Designing an antibody Fv against region 4 of a sigma factor

The target is a protein from Actinomycetes that contains an RNA polymerase sigma factor 70 region 4 type 2 domain. The site lies on its helices, which present a mix of nonpolar and charged side chains.

Target sequence: MSRDTIRRHTSLPRDEWLTKKAAEREAILIYHDDEGHSWTQTAAHFGLHVDTVRRRARRARRDRAAADTHEDPQSST

Starting heavy and light chains: VH: EVQLVESGGGLVQPDGSLRLSCAVSGYSVLGAVNWNWIRQTPGKGLEWVASVLIETLIRYNPSVKGRITISRDGSKNTFYLQMNSLRAEDTAVYYCAKSGRRTRFQYFDVWGQGTLVTVSS VL: DIQLTQSPSSLSASVGDRVTITCRASKSITDKYGNGLNWYQQKPGRAPKLLIYAASRLQSGVPSRFSGSGSGTDFTLTISSLQPEDFATYYCQQAYSLPRTFGQGTKVEIK

In silico complex, binder last:
């Protein structure tokens, strides 16, 4: 269980907590990949270590790729 | 089906404050999309005001920066526009709208009905 | 900020007419990923409704008589055969950069 267990860190329902965490990872990916900031700038912006932002961005890329397979990849949704 | 409903408009005095609400149904306000405020006046037309993806990715139109705050509340599935130091030029119909997660090539695919804010002169 | 200028500001047309509206950006809003230009329809007392995104892509549920074209700084919305429900104001909007900006609108009226 990650340090972000729903019961310990939030009163949100599990599905909503998972949605929130996925959006946080996507924001890191947007900031770095889409907006062209360096990993150092990205880490500073989100208040995280460089290794963490890189890892979360990798997870978000996989999630984005899976979503593009099932959605219009050029959609802004 | 995603629906957005604005509330909180009304008459307000110059230099006053007002909070607008946008209730979201059919989608989580915490999801990976941008939630936007857009306003419309006969003189200035449509003007994008602010957007939020998450708390560390908020954007403001420079024309309103420093007086306006966008925020969201997952427990109420709602996002807000706090407006301070209101001026006559802030009189407008305010819409909330959904757009995609990426910074480029966003479009506003779902809109609320609008709420009128009138700042008395 | 990127300014968008629509032409004409208003027009009168009959049902069945072909209608063309232009939108000119103050600088290019096109890159290797596409065109940052969208079109909306607005009827009095209602919110804008998305018609076209990425200059030429038709939004779901929008009739095929609506089409968009253009790149760079010059974009066009075309209604191939105007219908009674198409009398409205049309706006272009750029999503290439922040702040997002809109054209001033084009009002399409009956005759």
């Amino acid at each position: 269980m990650s340090r972000d267990t729903i019961r310990r860190h939030t009163s949100l329902p599990r599905d909503e907590w998972l949605t929130k965490k996925a959006a946080e990872r996507e924001a890191i990916l947007i900031y770095h990949d889409d907006e062209g900031h360096s990993w150092t700038q990205t880490a500073a912006h989100f208040g995280l270590h460089v290794d963490t932002v890189r890892r979360r961005a990798r997870r978000a890329r996989r999630d984005r790729a899976a979503a593009d397979t099932h959605e219009d990849p050029q959609s802004s949704t | 089906e995603v629906q957005l409903v604005e509330s909180g408009g009304g008459l307000v005095q110059p230099d006053g404050s007002l909070r607008l609400s946008c209730a979201v149904s059919g989608y989580s306000v915490l999801g990976a999309v941008n939630w936007n405020w857009i306003r419309q006046t006969p003189g200035k037309g449509l003007e994008w005001v602010a957007s939020v993806l998450i708390e560390t990715l908020i954007r403001y139109n420079p024309s309103v920066k420093g007086r306006i705050t966008i925020s969201r509340d997952g427990s109420k599935n709602t996002f807000y526009l706090q407006m301070n130091s209101l001026r006559a030029e802030d009189t407008a119909v305010y819409y909330c709208a959904k757009s995609g997660r990426r910074t480029r090539f966003q479009y506003f695919d779902v809109w609320g009905q609008g709420t009128l804010v009138t700042v008395s002169s | 900020d990127i300014q968008l200028t629509q032409s004409p500001s208003s027009l009168s047309a009959s049902v069945g007419d072909r209608v063309t509206i232009t939108c000119r950006a103050s600088k290019s809003i096109t890159d290797k990923y596409g065109n940052g230009l969208n079109w909306y329809q607005q009827k009095p007392g209602r919110a804008p409704k998305l018609l076209i995104y990425a200059a030429s892509r038709l939004q779901s549920g929008v009739p095929s008589r609506f089409s968009g074209s253009g790149s760079g700084t010059d974009f066009t919305l075309t209604i191939s055969s105007l219908q009674p429900e198409d009398f409205a104001t049309y706006y272009c909007q750029q999503a290439y950069s922040l702040p997002r900006t809109f054209g001033q609108g084009t009002k399409v009226e009956i005759k």

All structures here are computer models, and every effect on binding is predicted from them rather than measured. Numbering is sequential along each chain, not by an antibody convention. Each variant is made from and compared with the working design, the best so far.

Heavy L57, in CDR-H2, rests against target A27 and I30. What does L57M do?

Result: Predicted affinity is higher, and M57 enters the working design. The methionine keeps target I30 and trades A27 for Y31 and F46. Its longer, more flexible side chain probably reaches these aromatic rings more easily in this pose.

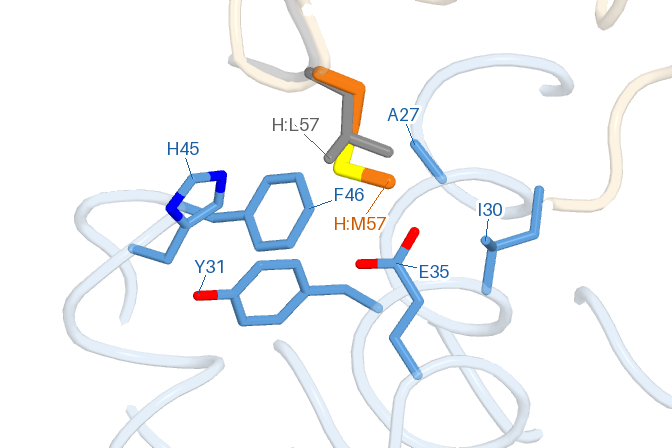
Heavy L57M near target I30, Y31 and F46, with the old side chain gray, the new one orange and target residues blue. The close-ups each come from a single predicted structure, whose polar contacts are dashed; the description keeps to bonds found in a majority of the models.

Heavy I54, also in CDR-H2, covers target A23, E24 and A27, while heavy M57 meets I30, Y31 and F46. What follows from combining I54V with M57L?

Result: Predicted affinity is about the same, and neither substitution is kept. Valine retains isoleucine's partners, and leucine returns to target A27 and I30. Either valine offsets the loss of methionine or methionine's advantage is modest; the pair cannot tell us which.

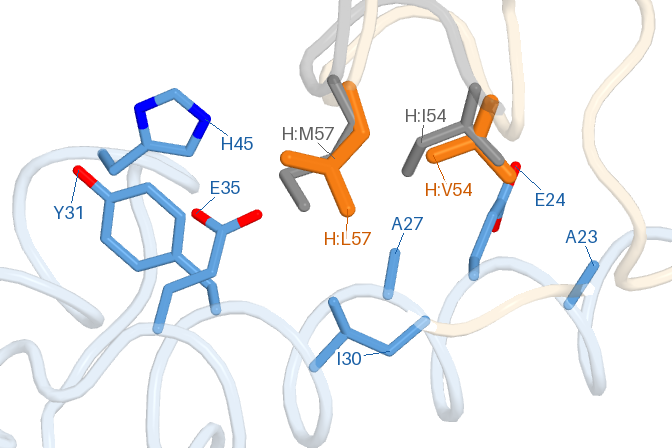
Heavy I54V and M57L beside target A23, E24, A27, I30 and Y31.

Heavy L53, in CDR-H2, lies against target A27. How does its isomer fare in L53I?

Result: Predicted affinity is much lower, so leucine stays. Isoleucine loses target A27 and only grazes I30. The two side chains are equally large, but isoleucine branches closer to the backbone, which suggests that shape matters here.

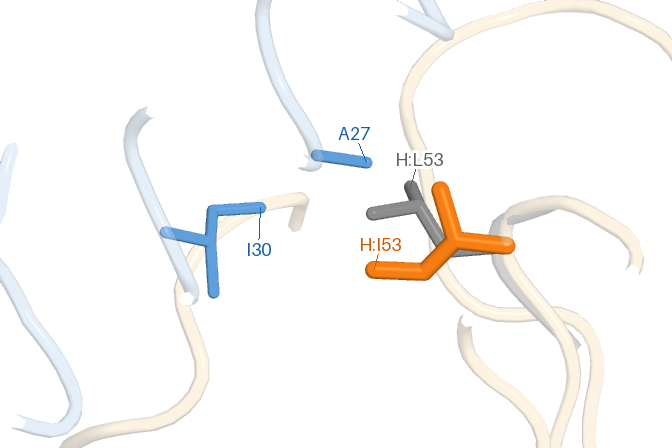
Heavy L53I with target A27 and I30.

What happens when I54T puts a hydroxyl where heavy I54 meets target A23, E24 and A27?

Result: Affinity is expected to change little, and isoleucine remains. Threonine holds target A23 and E24 but gives up A27, which heavy M57 picks up. The position seems to accept a smaller branched residue, even a polar one.

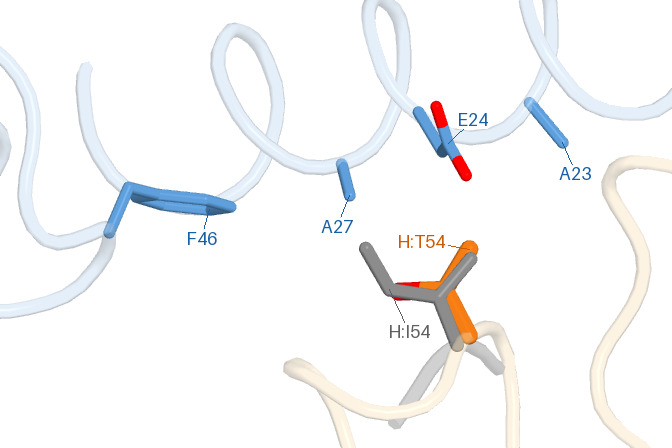
Heavy I54T next to target A23, E24 and A27.

Light Y53, a framework residue, just brushes target D72. What is the effect of removing its ring with Y53S?

Result: Predicted affinity is essentially unchanged, and the substitution is dropped. Serine makes no lasting target contact, while heavy R102 gains a salt bridge to target D34. The ring probably contributes little.

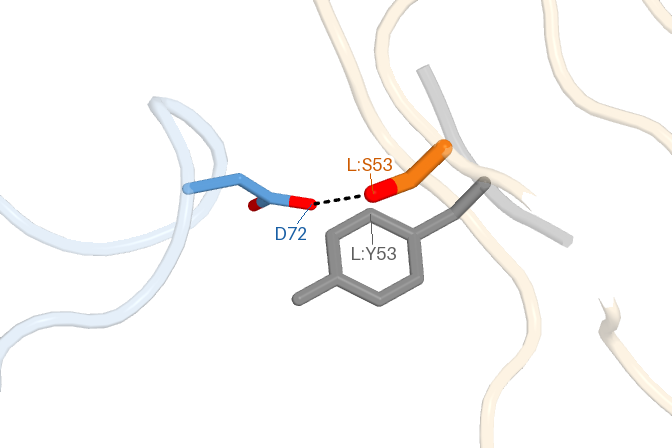
Light Y53S and target D72.

Heavy L30, in CDR-H1, touches target L12 and K20. What does the aromatic substitution L30F bring?

Result: It is expected neither to help nor to hurt, so leucine stays. Phenylalanine keeps target K20 and exchanges L12 for E16. Either nonpolar residue can presumably lie along the carbon portion of the lysine.

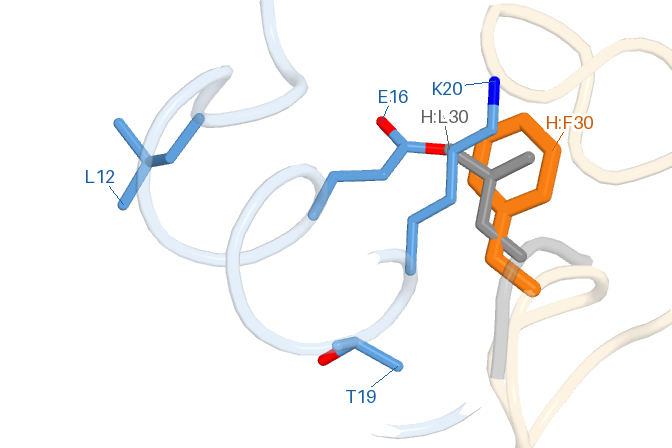
Heavy L30F among target L12, E16, T19 and K20.

Heavy L53 contacts target A27, and light R57, in CDR-L2, skims target D72 and Q74. How do heavy L53R and light R57K fare together?

Result: The pair is expected to reduce affinity sharply and is rejected. The model cannot place this variant reliably, so its contacts are unknown. A long, charged residue facing target A27 is the likelier cause, given the sensitivity seen with L53I, but the light substitution cannot be cleared.

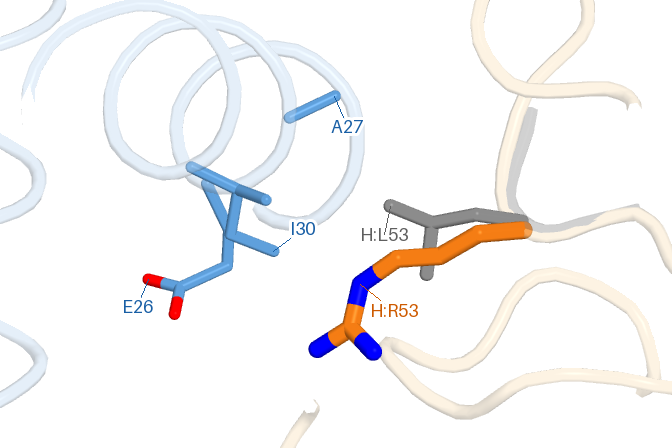
Heavy L53R near target E26, A27 and I30, with the variant laid onto the earlier design's pose.

Heavy L30 meets target L12 and K20, and light Y33, in CDR-L1, faintly touches target Q74. What if heavy L30F is paired with light Y33W?

Result: Predicted affinity holds about level, and the working design stands. Phenylalanine now spans target L12, E16 and K20, while tryptophan finds no stable partner. Touching more residues does not by itself improve a design.

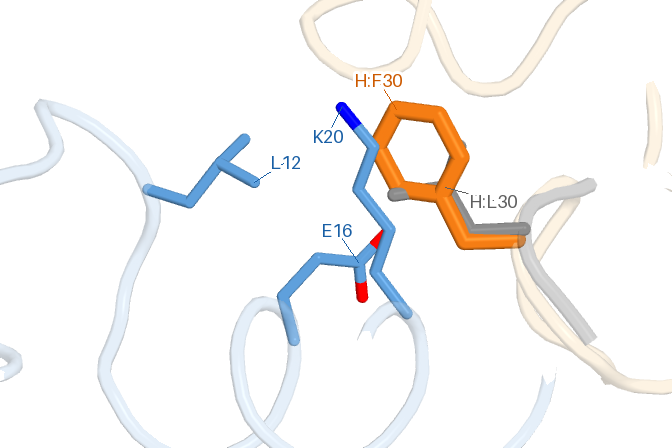
Heavy L30F with target L12, E16 and K20.

Heavy A32, in CDR-H1, sits against target A23 and E26. What does the far larger side chain of A32W do?

Result: It is expected to hurt affinity badly, and alanine is retained. Tryptophan meets target A23 and E24, and the binder moves. Heavy L30 loses target K20, heavy L53 loses A27 and heavy I54 loses A23, although heavy R102 gains a salt bridge to E26. The bulky ring probably pries its neighbours off the helix.

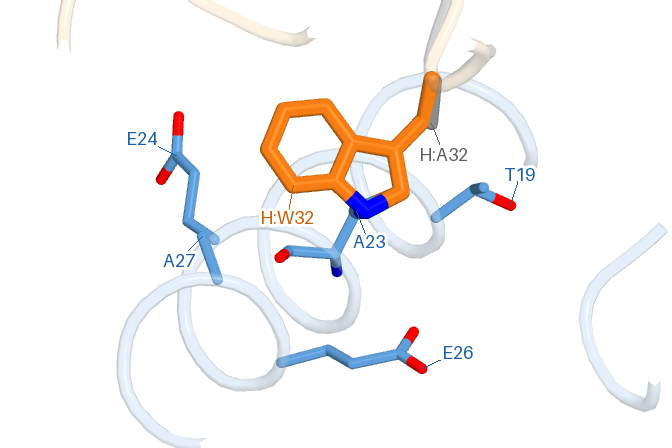
Heavy A32W near target A23, E24 and E26, with the old binder laid onto the new pose.

Heavy I54 covers target A23, E24 and A27. Heavy T56, in the same loop, leans on target F46 and has a backbone hydrogen bond with H45. What comes of I54Y with T56D?

Result: Predicted affinity is far lower, and both are discarded. No trustworthy pose emerges. Tyrosine may be too large for a spot that accepts valine and threonine, or aspartate's charge may be unwelcome beside target F46; the effects cannot be separated.

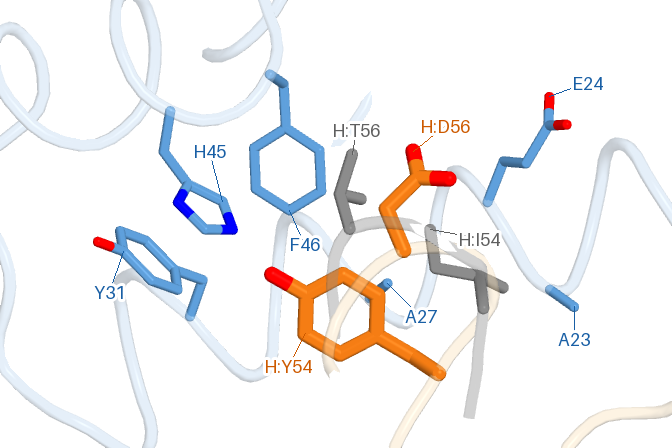
Heavy I54Y and T56D near target A23, E24, A27, H45 and F46, with the variant laid onto the earlier design's pose.

Heavy A32 touches target A23 and E26, and light Y33 grazes target Q74. What happens when both shrink, with heavy A32G and light Y33N?

Result: The pair is expected to reduce affinity and is not kept. Glycine only skims target T19 and A23, and asparagine holds no lasting contact. Heavy S28 gains a hydrogen bond to target E16, but heavy L30, I54 and R101 lose target K20, A23 and I30 respectively. Glycine may leave a gap and loosen the loop, though the light substitution could share the blame.

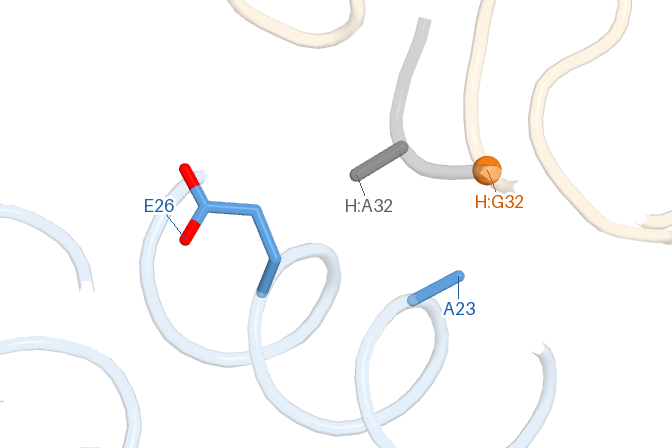
Heavy A32G with target A23 and E26.

In CDR-L1, light Y33 brushes target Q74, and light G34 has no regular partner. What do Y33F and G34H do together?

Result: Predicted affinity is much the same, so neither is adopted. Phenylalanine makes no persistent contact, and histidine reaches target T77. That residue ends the chain and may be too mobile to offer much grip.

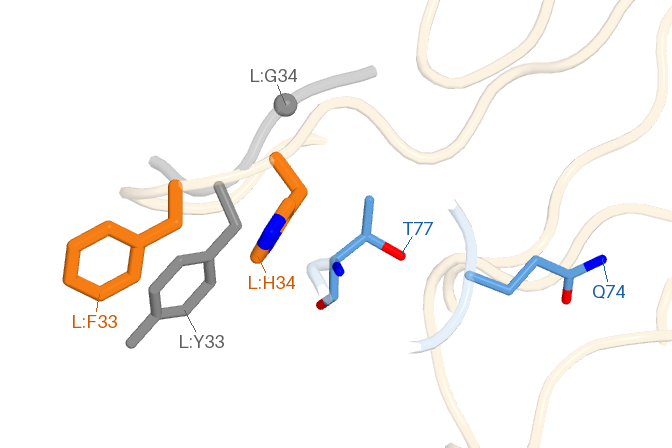
Light Y33F and G34H near target Q74 and T77.

Heavy N34, in CDR-H1, has no consistent contact with the target. What does N34L change?

Result: It is expected to enhance affinity, and L34 joins M57 in the working design. Leucine meets target I30 and the pose shifts. Heavy L53 gains target E26, heavy M57 trades F46 for A27, and heavy R104 hydrogen-bonds to the backbone of target D34. Heavy R101 no longer nestles against target E26 and I30, though its salt bridge to E26 survives. A nonpolar partner for I30 plausibly explains the gain, but the repositioning may contribute too.

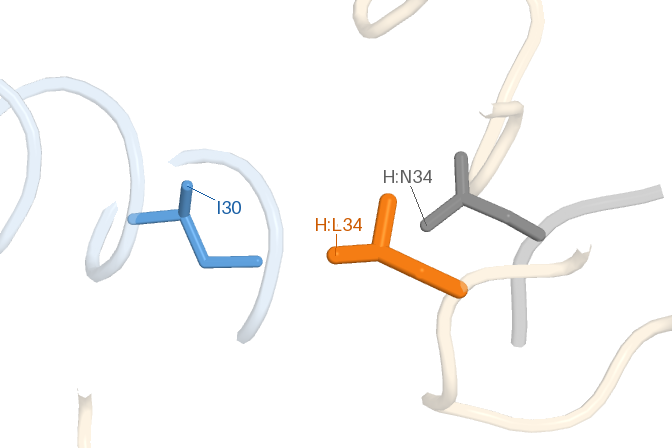
Heavy N34L and target I30.

Heavy T56 touches target F46 and has its backbone hydrogen bond with H45. What follows when T56S removes a methyl group?

Result: Predicted affinity stays about where it was, and threonine remains. Serine keeps the hydrogen bond but loses target F46, while heavy R102 gains contact with target E71. The methyl appears dispensable.

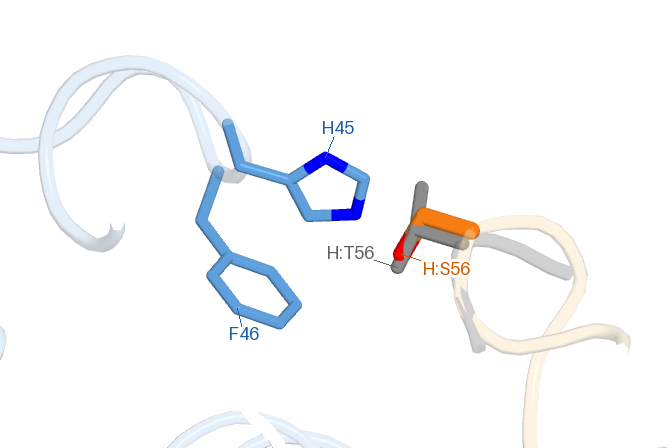
Heavy T56S beside target H45 and F46.

Heavy M57 now lies against target A27, I30 and Y31, and heavy R101, in CDR-H3, forms a salt bridge with target E26. How does M57L with R101A fare?

Result: Predicted affinity is higher, and both enter the working design. Leucine keeps methionine's partners, while alanine has no stable target contact. The pose shifts again: heavy R102 settles against target D63 and R64, heavy A32 loses E26, and heavy R104 loses its hydrogen bond to D34. Removing the long arginine may let CDR-H3 seat differently, but neither substitution is tested alone, so the credit belongs to the pair.

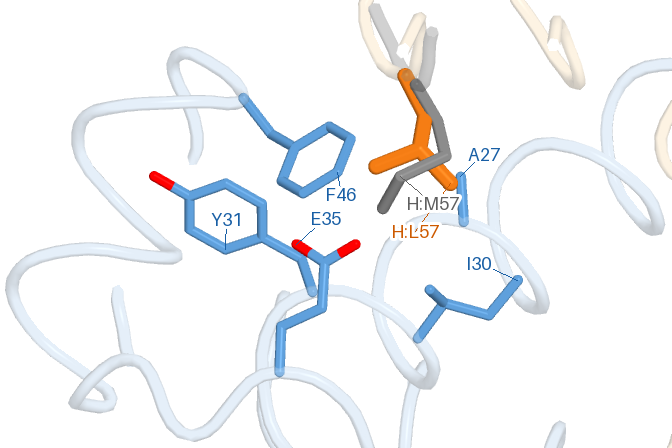
Heavy M57L near target A27, I30 and Y31.

This last variant is the best overall, with a confidently modelled interface and much higher predicted affinity than the start. Since heavy position 57 has returned to leucine, it differs from the start only by heavy N34L and R101A.

Final heavy and light chains: VH: EVQLVESGGGLVQPDGSLRLSCAVSGYSVLGAVLWNWIRQTPGKGLEWVASVLIETLIRYNPSVKGRITISRDGSKNTFYLQMNSLRAEDTAVYYCAKSGARTRFQYFDVWGQGTLVTVSS VL: DIQLTQSPSSLSASVGDRVTITCRASKSITDKYGNGLNWYQQKPGRAPKLLIYAASRLQSGVPSRFSGSGSGTDFTLTISSLQPEDFATYYCQQAYSLPRTFGQGTKVEIK

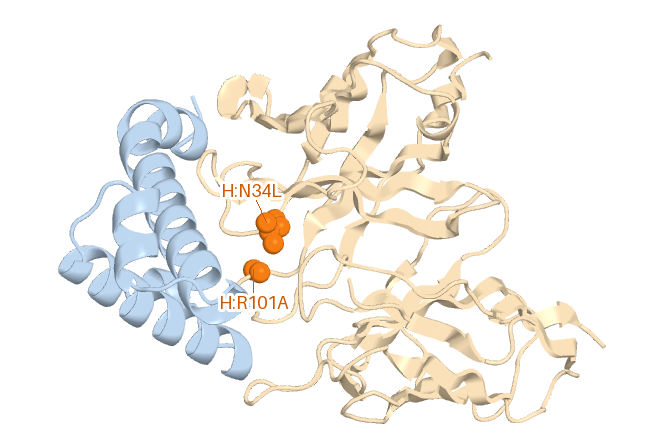
The final complex, with the target pale blue, the binder pale orange and side chains that differ from the start as orange spheres.

The predictions favor a close, largely nonpolar fit of CDR-H1 and CDR-H2 along the target helix from K20 to Y31. On the heavy chain, they favor alanine at 32 against target A23, leucine at 53 against E26 and A27, and a compact branched residue at 54. Heavy 57 takes leucine or methionine against target I30 and Y31, with the preference perhaps depending on pose. Leucine is favored over asparagine at heavy 34, although its contact with target I30 is not evident in the final model. Heavy 30 accepts leucine or phenylalanine, and heavy 56 accepts threonine or serine with its backbone hydrogen bond to target H45.

Around this core, the final model has salt bridges from heavy R59 to target E35 and from light R57 to target D68, though neither is tested in isolation. The bridge from heavy R101 to target E26 can be given up, and the light substitutions facing the target's tail bring no predicted gain. The models argue most clearly against tryptophan at heavy 32 and isoleucine at heavy 53. On weaker evidence from paired substitutions, they also discourage heavy G32, heavy R53, and heavy Y54 combined with D56.